The target was acylphosphatase from Eumetazoa, or possibly one domain of it: MAAARRIGGGIAKELISVDFEVFGRVQGVFFRKYTKKKATELNLVGWVKNTDMNTVVGQVQGEKSNISTMKQWLKHTGSKRSHIDRCEFKNENKITSLTFASFDIVK

The starting binder was a nanobody, numbered here sequentially along its chain: QVQLQESGGGLVQAGGSLRLSCATSTHLSSLYRVAWFRQAPGKEREFVAVLLLSSDWTDYANSVKNRFTISRDNAKNTVYLQMNSLKPEDTAVYYCAAELRGSSFGDGLWFRNWGQGTQVTVSS

A model of the two together, with the target as the first chain:
Amino acid sequence: MAAARRIGGGIAKELISVDFEVFGRVQGVFFRKYTKKKATELNLVGWVKNTDMNTVVGQVQGEKSNISTMKQWLKHTGSKRSHIDRCEFKNENKITSLTFASFDIVK
Amino acid sequence: QVQLQESGGGLVQAGGSLRLSCATSTHLSSLYRVAWFRQAPGKEREFVAVLLLSSDWTDYANSVKNRFTISRDNAKNTVYLQMNSLKPEDTAVYYCAAELRGSSFGDGLWFRNWGQGTQVTVSS
Repeated sequence: MAAARRIGGGIAKELISVDFEVFGRVQGVFFRKYTKKKATELNLVGWVKNTDMNTVVGQVQGEKSNISTMKQWLKHTGSKRSHIDRCEFKNENKITSLTFASFDIVK
Repeated sequence: QVQLQESGGGLVQAGGSLRLSCATSTHLSSLYRVAWFRQAPGKEREFVAVLLLSSDWTDYANSVKNRFTISRDNAKNTVYLQMNSLKPEDTAVYYCAAELRGSSFGDGLWFRNWGQGTQVTVSS
């Protein structure tokens, strides 16, 4: 059940969509696998993929507070063997419904 | 859509230097990133360097670290690749590529906008 809550007189949960790109030693270190694991634990949907620039990109959607947690993980934690030099977020928007059924690794 | 034009390639002896230019048709402030790639005959195109335009953050392929520097000139809408200590294995066609700030990542190439390339030849 994806429900939005208002803040103040009636708090509704917001759904957020955000794109990300992670720079550093993030390929060949199970980063995508752990991203899927973390996103799934947070009830988030979307996708993650390696690029030909040695980065990891994707999109994540879900409840605002869980998106915030996911963003912190992407900026500061990552997989055990990764080293995150920088994470950029773009196209962050409120959405009315999820557009994916799960969080998946894309080839 | 952004139009890109590389220039500055040529023939140079090993140990020498070249500066490549990537002129863009738009203000650099509208771009998320500009990257350089290269392709040697019979090889796959490979990443060389990237510049994030909002922060001036840069990254490089291991093979060119400490020899190549990516930079920009906002007034000229141009991104540069300074290539020092050139080696014969740096011989390739060099391409710049750019991504607009508002574009989404797709299931294709991460760059929608590419230049035509400039040849760099390093003689031994």

Nothing was tested at the bench; all structures and effects on binding were predicted by a model.

## Design 1: W57D/L100A/F105L/F111Y

Per the model, W57D/L100A/F105L/F111Y probably lowered affinity sharply. In the parent sequence, the best binder up to that point, W57 in CDR2 had rested on target F23 and R86. In CDR3, F105 had covered a patch including target D19, E21, V57 and K90, F111 had met target M53, and L100 had grazed target K90. The variant could not be placed reliably. Losing two large aromatic rings was a plausible cause, but no replacement was isolated.

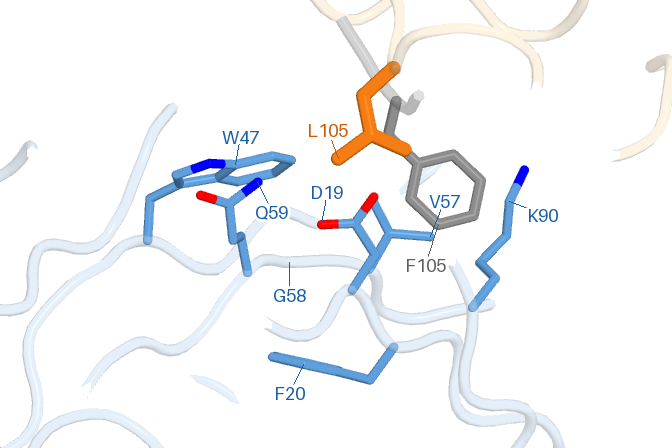
F105L overlaid on the earlier pose near target D19, V57 and K90, with the old side chain gray, the new one orange and target residues blue. Here and below, any dashes link polar atoms that lie close in one sampled model; the text goes by what most predictions agree on, which may be fewer bonds.

## Design 2: Y32H

Compared with the parent sequence, Y32H produced much looser predicted binding. Y32 in CDR1 had hydrogen-bonded to target E21 and leaned against target E88, whereas the variant had no dependable pose. Histidine is also aromatic and polar, but it is shorter and may not have reached as far as the tyrosine hydroxyl.

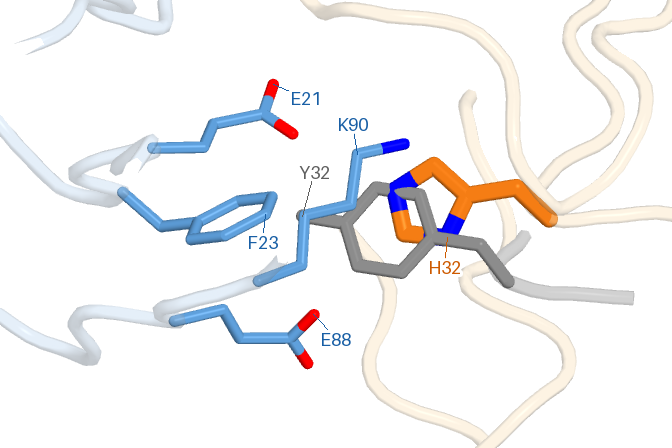
Y32H with target E21, F23, E88 and K90.

## Design 3: R101L/S104G

When R101L/S104G was introduced, the computed verdict was severe impairment. In CDR3, R101 had bonded to target K90 through the backbone, and S104 had only brushed target D19 and N91. No convincing complex emerged. Leucine can make the same backbone bond, so the old contacts did not explain the loss; a change in loop shape was one possibility.

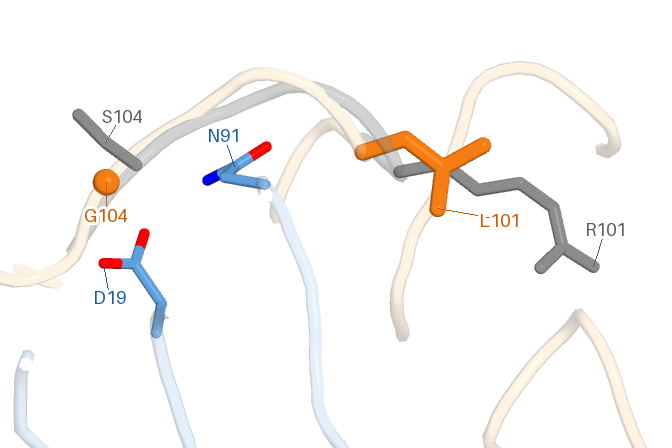
R101L/S104G with target D19 and N91.

## Design 4: S104L

As a result of S104L, much of the predicted affinity was lost. Binder S104 had sat at the edge of target D19 and N91, and with leucine the binding mode became uncertain. A bulky hydrophobic group probably suited these polar neighbors less well than a small hydroxyl.

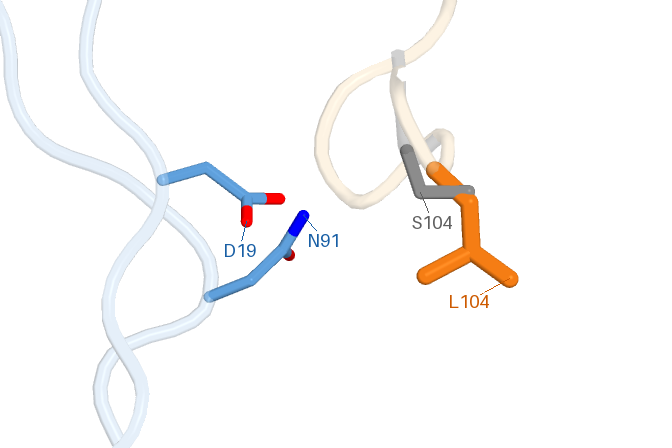
S104L beside target D19 and N91.

## Design 5: Y32V/L52V

With Y32V/L52V in place, the binder fell far short of the parent sequence in the model. Valine could not supply the hydrogen bond from Y32 to target E21, and it shortened L52, which had lain against target F23 and E88 from CDR2. The pose was unreliable, and either truncation could have contributed.

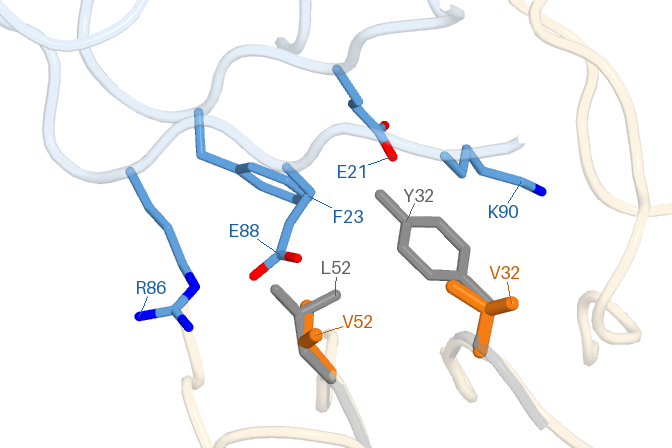
Y32V/L52V overlaid on the earlier pose near target E21, F23 and E88.

## Design 6: G102R

With G102R in place, predicted binding was stronger than for the parent sequence. This CDR3 position only skimmed target N91 before and after. Nearby, binder S104 gained a hydrogen bond to target D19, while binder R101 lost its backbone bond to target K90. The benefit seemed indirect, perhaps because replacing a flexible glycine adjusted the loop. G102R was carried into the new parent sequence.

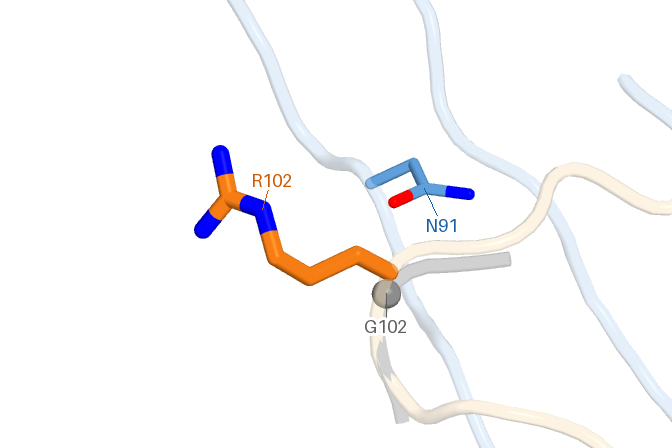
G102R beside target N91.

## Design 7: R33P/S55L/R102K/S104M

The model indicated that R33P/S55L/R102K/S104M probably cut affinity heavily. R33 in CDR1 had formed a salt bridge with target E21 and packed against target M53, and S104 had bonded to target D19. Binder S55 and R102 had been marginal, near target R86 and N91 respectively. The variant found no trustworthy pose. Proline and methionine could not reproduce the polar bonds, a likely but unseparated cause.

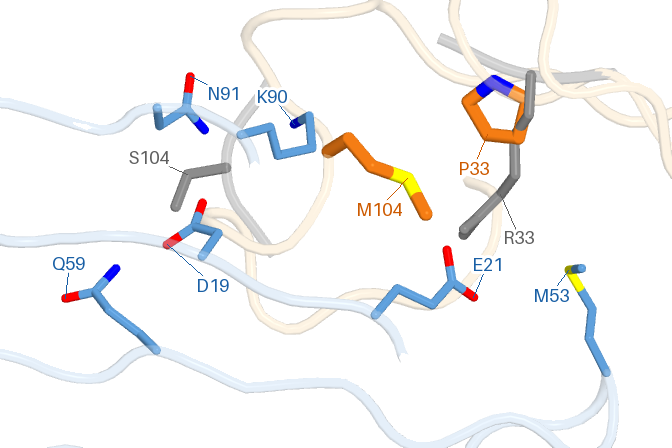
R33P/S104M overlaid on the earlier pose near target D19, E21 and M53.

## Design 8: W57L/L100I/R102H/S103Q

W57L/L100I/R102H/S103Q gave far looser modelled binding than the parent sequence. Leucine removed the broad ring that W57 had laid on target F23 and R86. The other replacements fell in the CDR3 stretch along target K90 and N91, where S103 had made backbone hydrogen bonds. Without a credible pose, the damage could not be assigned to either loop.

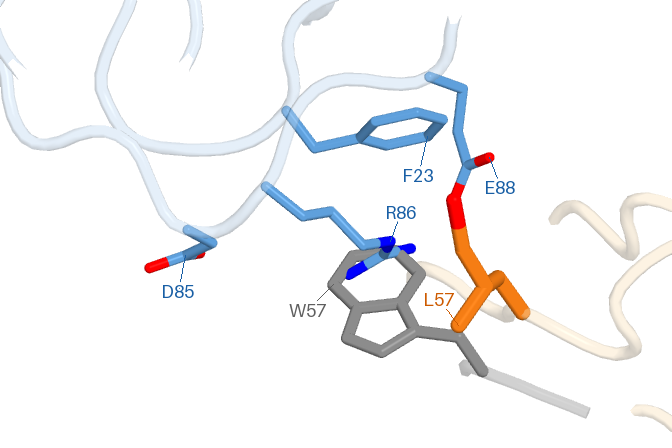
W57L with target F23, D85, R86 and E88.

## Design 9: W57Y

For W57Y alone, the predicted verdict was marked impairment. The model could no longer settle the binder on the target. Tyrosine kept an aromatic ring but offered less surface than tryptophan, which may have been too little for target F23 and R86 with the surrounding binder residues unchanged.

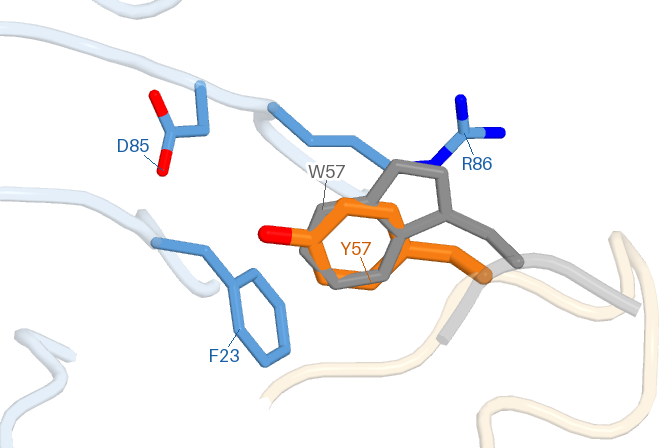
W57Y with target F23, D85 and R86.

## Design 10: V50L/W57Y

As a result of V50L/W57Y, predicted affinity was neither gained nor lost to any clear extent. In CDR2, V50 had touched target M53, whereas L50 reached target F23. Y57 also met F23 and hydrogen-bonded to target D85, and binder R101 recovered its backbone bond to target K90. Comparison with design 9 showed that V50L offset the cost of W57Y, probably by supplying packing that the smaller ring lacked. The parent sequence was retained.

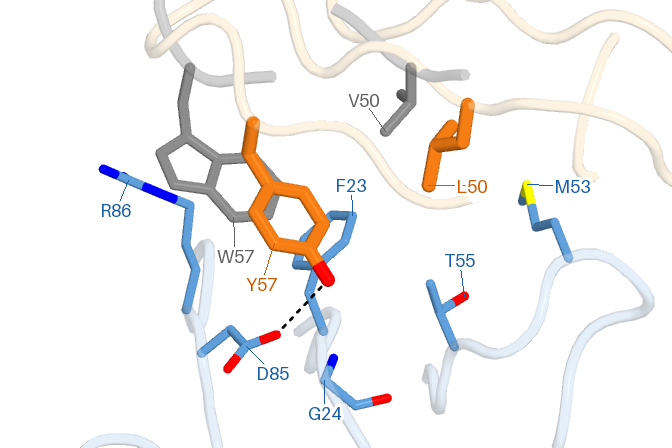
V50L/W57Y with target F23, M53, D85 and R86.

## Design 11: V50L/W57Y/W110T

Carrying V50L/W57Y/W110T, the binder badly underperformed the parent sequence in the prediction. L50 and Y57 still met target F23, but W110 in CDR3 had rested on target T51 and threonine made no lasting contact. Binder Y32 also lost its packing with target E88 and K90, as did framework F37 with target D52. Only W110T distinguished this from design 10, so the tryptophan mattered in this background.

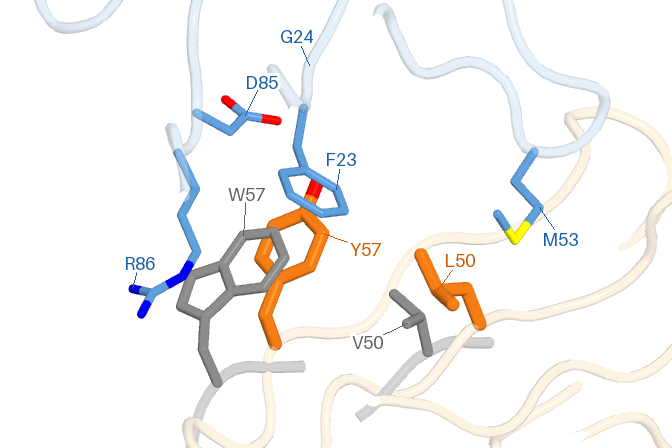
V50L/W57Y with target F23, D85 and R86.

## Design 12: V50L/W57Y/R101K

With V50L/W57Y/R101K in place, binding was computed to be stronger than for the parent sequence. L50 and Y57 shared target F23, Y57 bonded to target D85, and K101 made a backbone bond to target K90. Binder R112 gained a salt bridge with target D52, although binder S104 and F111 let go of target D19 and M53. Relative to design 10, R101K made the difference. Arginine had made the same backbone bond there, so lysine may instead have helped CDR3 settle. All three replacements were kept.

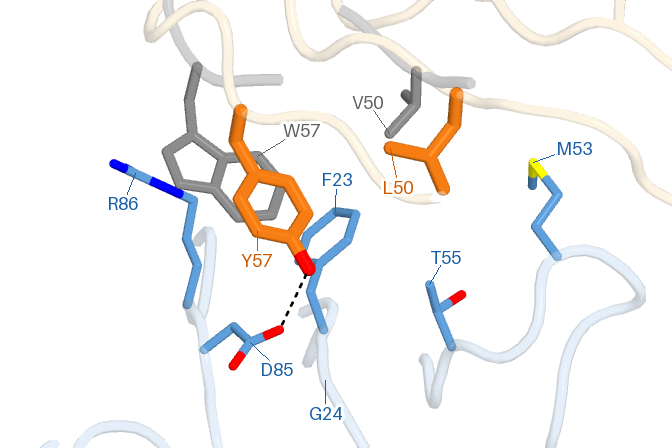
V50L/W57Y with target F23, T55, D85 and R86.

## Design 13: R33V/F105L

According to the model, R33V/F105L probably reduced affinity greatly. V33 could not form the salt bridge with target E21 and scarcely reached target M53. L105 stayed on target D19, F20 and K90 but lost the phenylalanine's contacts with target E21 and V57. Both replacements thus withdrew from E21, which suggested that this glutamate was an important anchor.

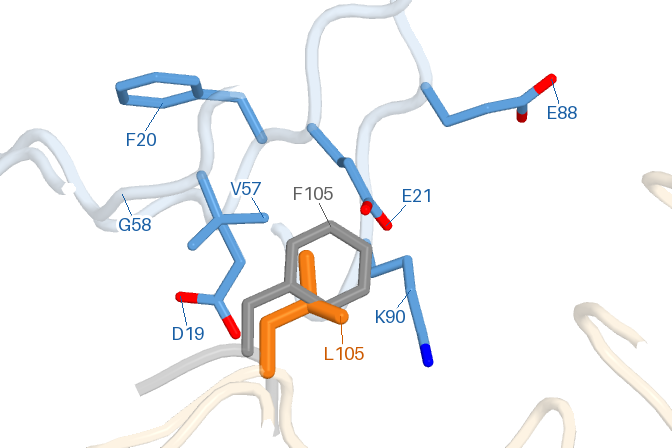
F105L with target D19, F20, E21, V57 and K90.

## Design 14: S30N/R102S/S103Y

Against the parent sequence, S30N/R102S/S103Y produced roughly equivalent predicted binding. Position 30 in CDR1 remained off the target, and S102 gave up only a glancing contact with target N91. Y103 kept the backbone bond to target K90, though not to N91, and binder S104 regained its bond to target D19. Backbone bonding probably let position 103 accept a much larger side chain. These replacements were not adopted.

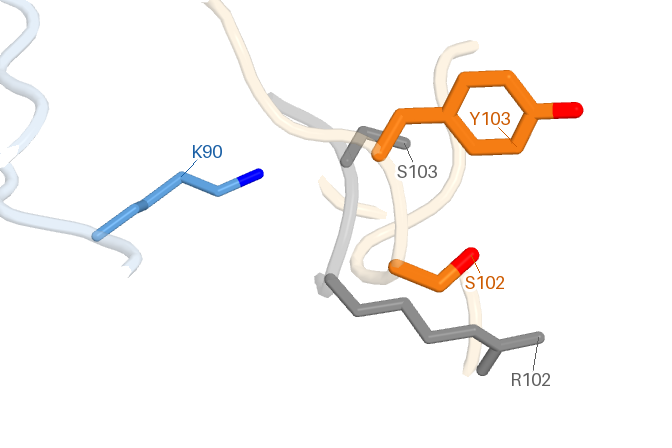
R102S/S103Y near target K90.

## Design 15: Y32S/S103K/L109Y/R112K

Once Y32S/S103K/L109Y/R112K was introduced, the model's verdict was impairment. S32 no longer reached target E21, E88 or K90. K103 lost the backbone bonds to target K90 and N91, and K112 lost the salt bridge with target D52. At CDR3 position 109, leucine on target T51 gave way to tyrosine on target M53. That new packing apparently did not repay the lost polar contacts.

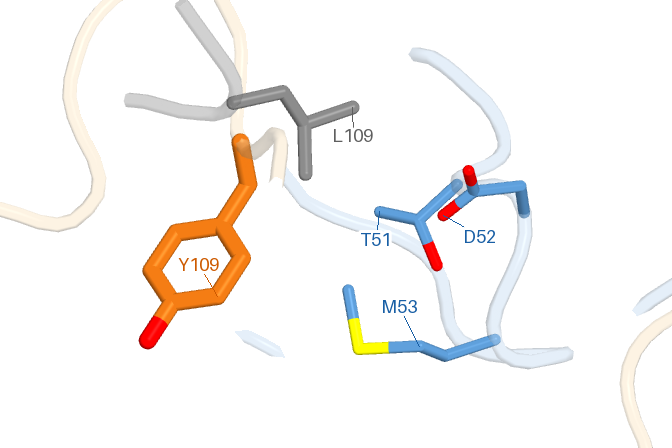
L109Y with target T51, D52 and M53.

## Design 16: Y32R

Y32R led to a large loss of predicted affinity. Binder R32 formed salt bridges with target E21 and E88, but also brought its positive charge close to target K90, on which tyrosine had packed. Binder L52 lost target E88, and binder R112 lost target D52. Together with the histidine result, this suggested that the site preferred a long, neutral aromatic side chain, even over one making salt bridges.

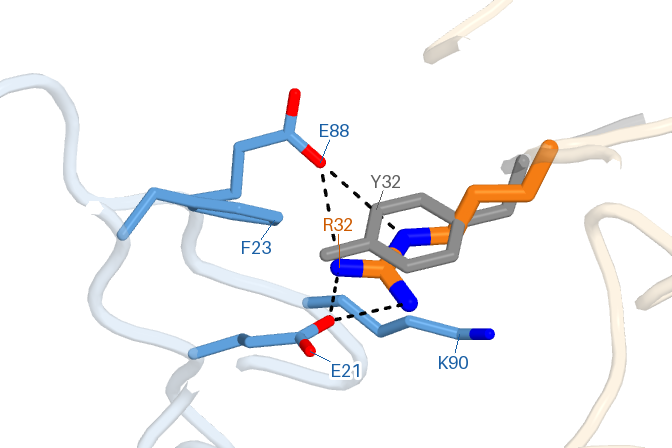
Y32R among target E21, F23, E88 and K90.

## Design 17: L50V/L100G/R102G

With L50V/L100G/R102G, the binder was predicted to underperform the parent sequence. V50 only grazed target F23, undoing the packing that had accompanied Y57. The glycines kept faint contacts with target K90 and N91, but binder K101 lost its backbone bond to K90 and binder R112 its salt bridge. Thinner packing and a more flexible CDR3 were both plausible causes.

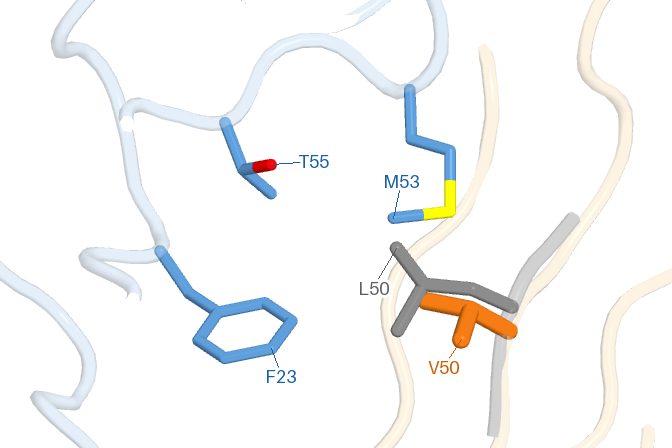
L50V with target F23, M53 and T55.

## Design 18: S54D/F111L

With S54D/F111L in place, modelled binding was stronger than for the parent sequence. Binder F111 had drifted off the target, whereas L111 packed against target M53. In CDR2, S54 had brushed target E88, and D54 made no persistent contact. Binder S104 regained target D19, while binder R112 lost target D52. Leucine may have fitted the methionine better, but neither replacement was tested alone. Both entered the parent sequence.

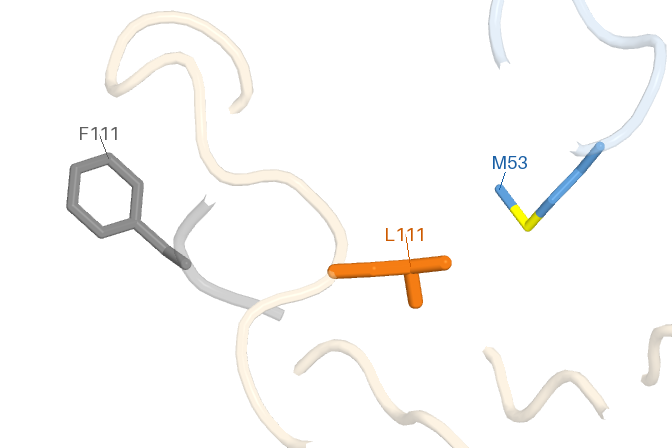
F111L beside target M53, with the old binder overlaid on the new pose.

## Design 19: R102S/S103Y/D107E/W110T

Per the model, R102S/S103Y/D107E/W110T probably boosted affinity. Y103 kept a backbone bond to target K90, while S102, E107 and T110 made no stable contact. As W110 left target T51, binder L109 packed on target K49 and T51, and binder R112 recovered its salt bridge with target D52. Binder L100 and S104 lost hydrogen bonds. W110T had been costly in design 11, so its effect appeared to depend on context, perhaps on L109 taking over. All four replacements were kept, with none individually credited.

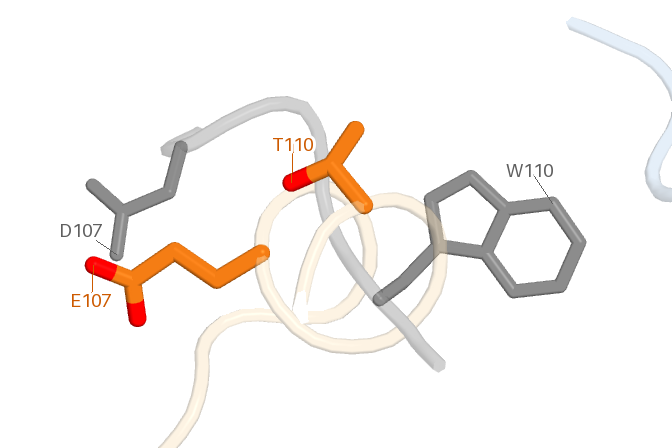
D107E/W110T, with the old binder overlaid on the new pose and no target residue close enough to draw.

## What the predictions favored

Design 19 was the best overall, with a confidently modelled interface and far better predicted binding than the starting nanobody. Its sequence was: QVQLQESGGGLVQAGGSLRLSCATSTHLSSLYRVAWFRQAPGKEREFVALLLLDSDYTDYANSVKNRFTISRDNAKNTVYLQMNSLKPEDTAVYYCAAELKSYSFGEGLTLRNWGQGTQVTVSS

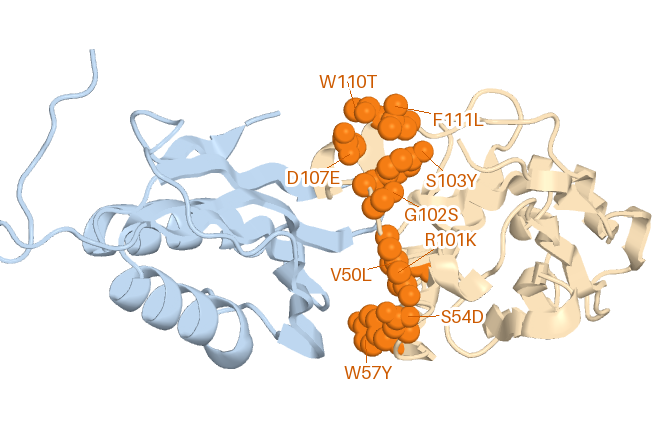
The final complex, with the target pale blue, the binder pale orange and side chains that differ from the start as orange spheres.

The predictions favored engaging target E21 with a hydrogen bond from binder Y32, a salt bridge from R33 and the ring of F105, which also covered target D19, F20, V57 and K90. Target F23 called for hydrophobic packing from binder L50, L52 and Y57, with the tyrosine bonding to target D85 and tolerated only alongside L50.

Target K90 was held by backbone bonds from binder K101 and Y103. Target D52 and M53 were met by framework F37, with F47 on the methionine and the positive R112 on the aspartate, while binder L109 covered target K49 and T51.

The predictions argued against shortening or charging binder position 32, putting a bulky hydrophobic residue at 104, and shrinking 57 or 110 without compensating packing nearby. Designs that trimmed R33 or F105 also fared poorly, though always with other replacements present.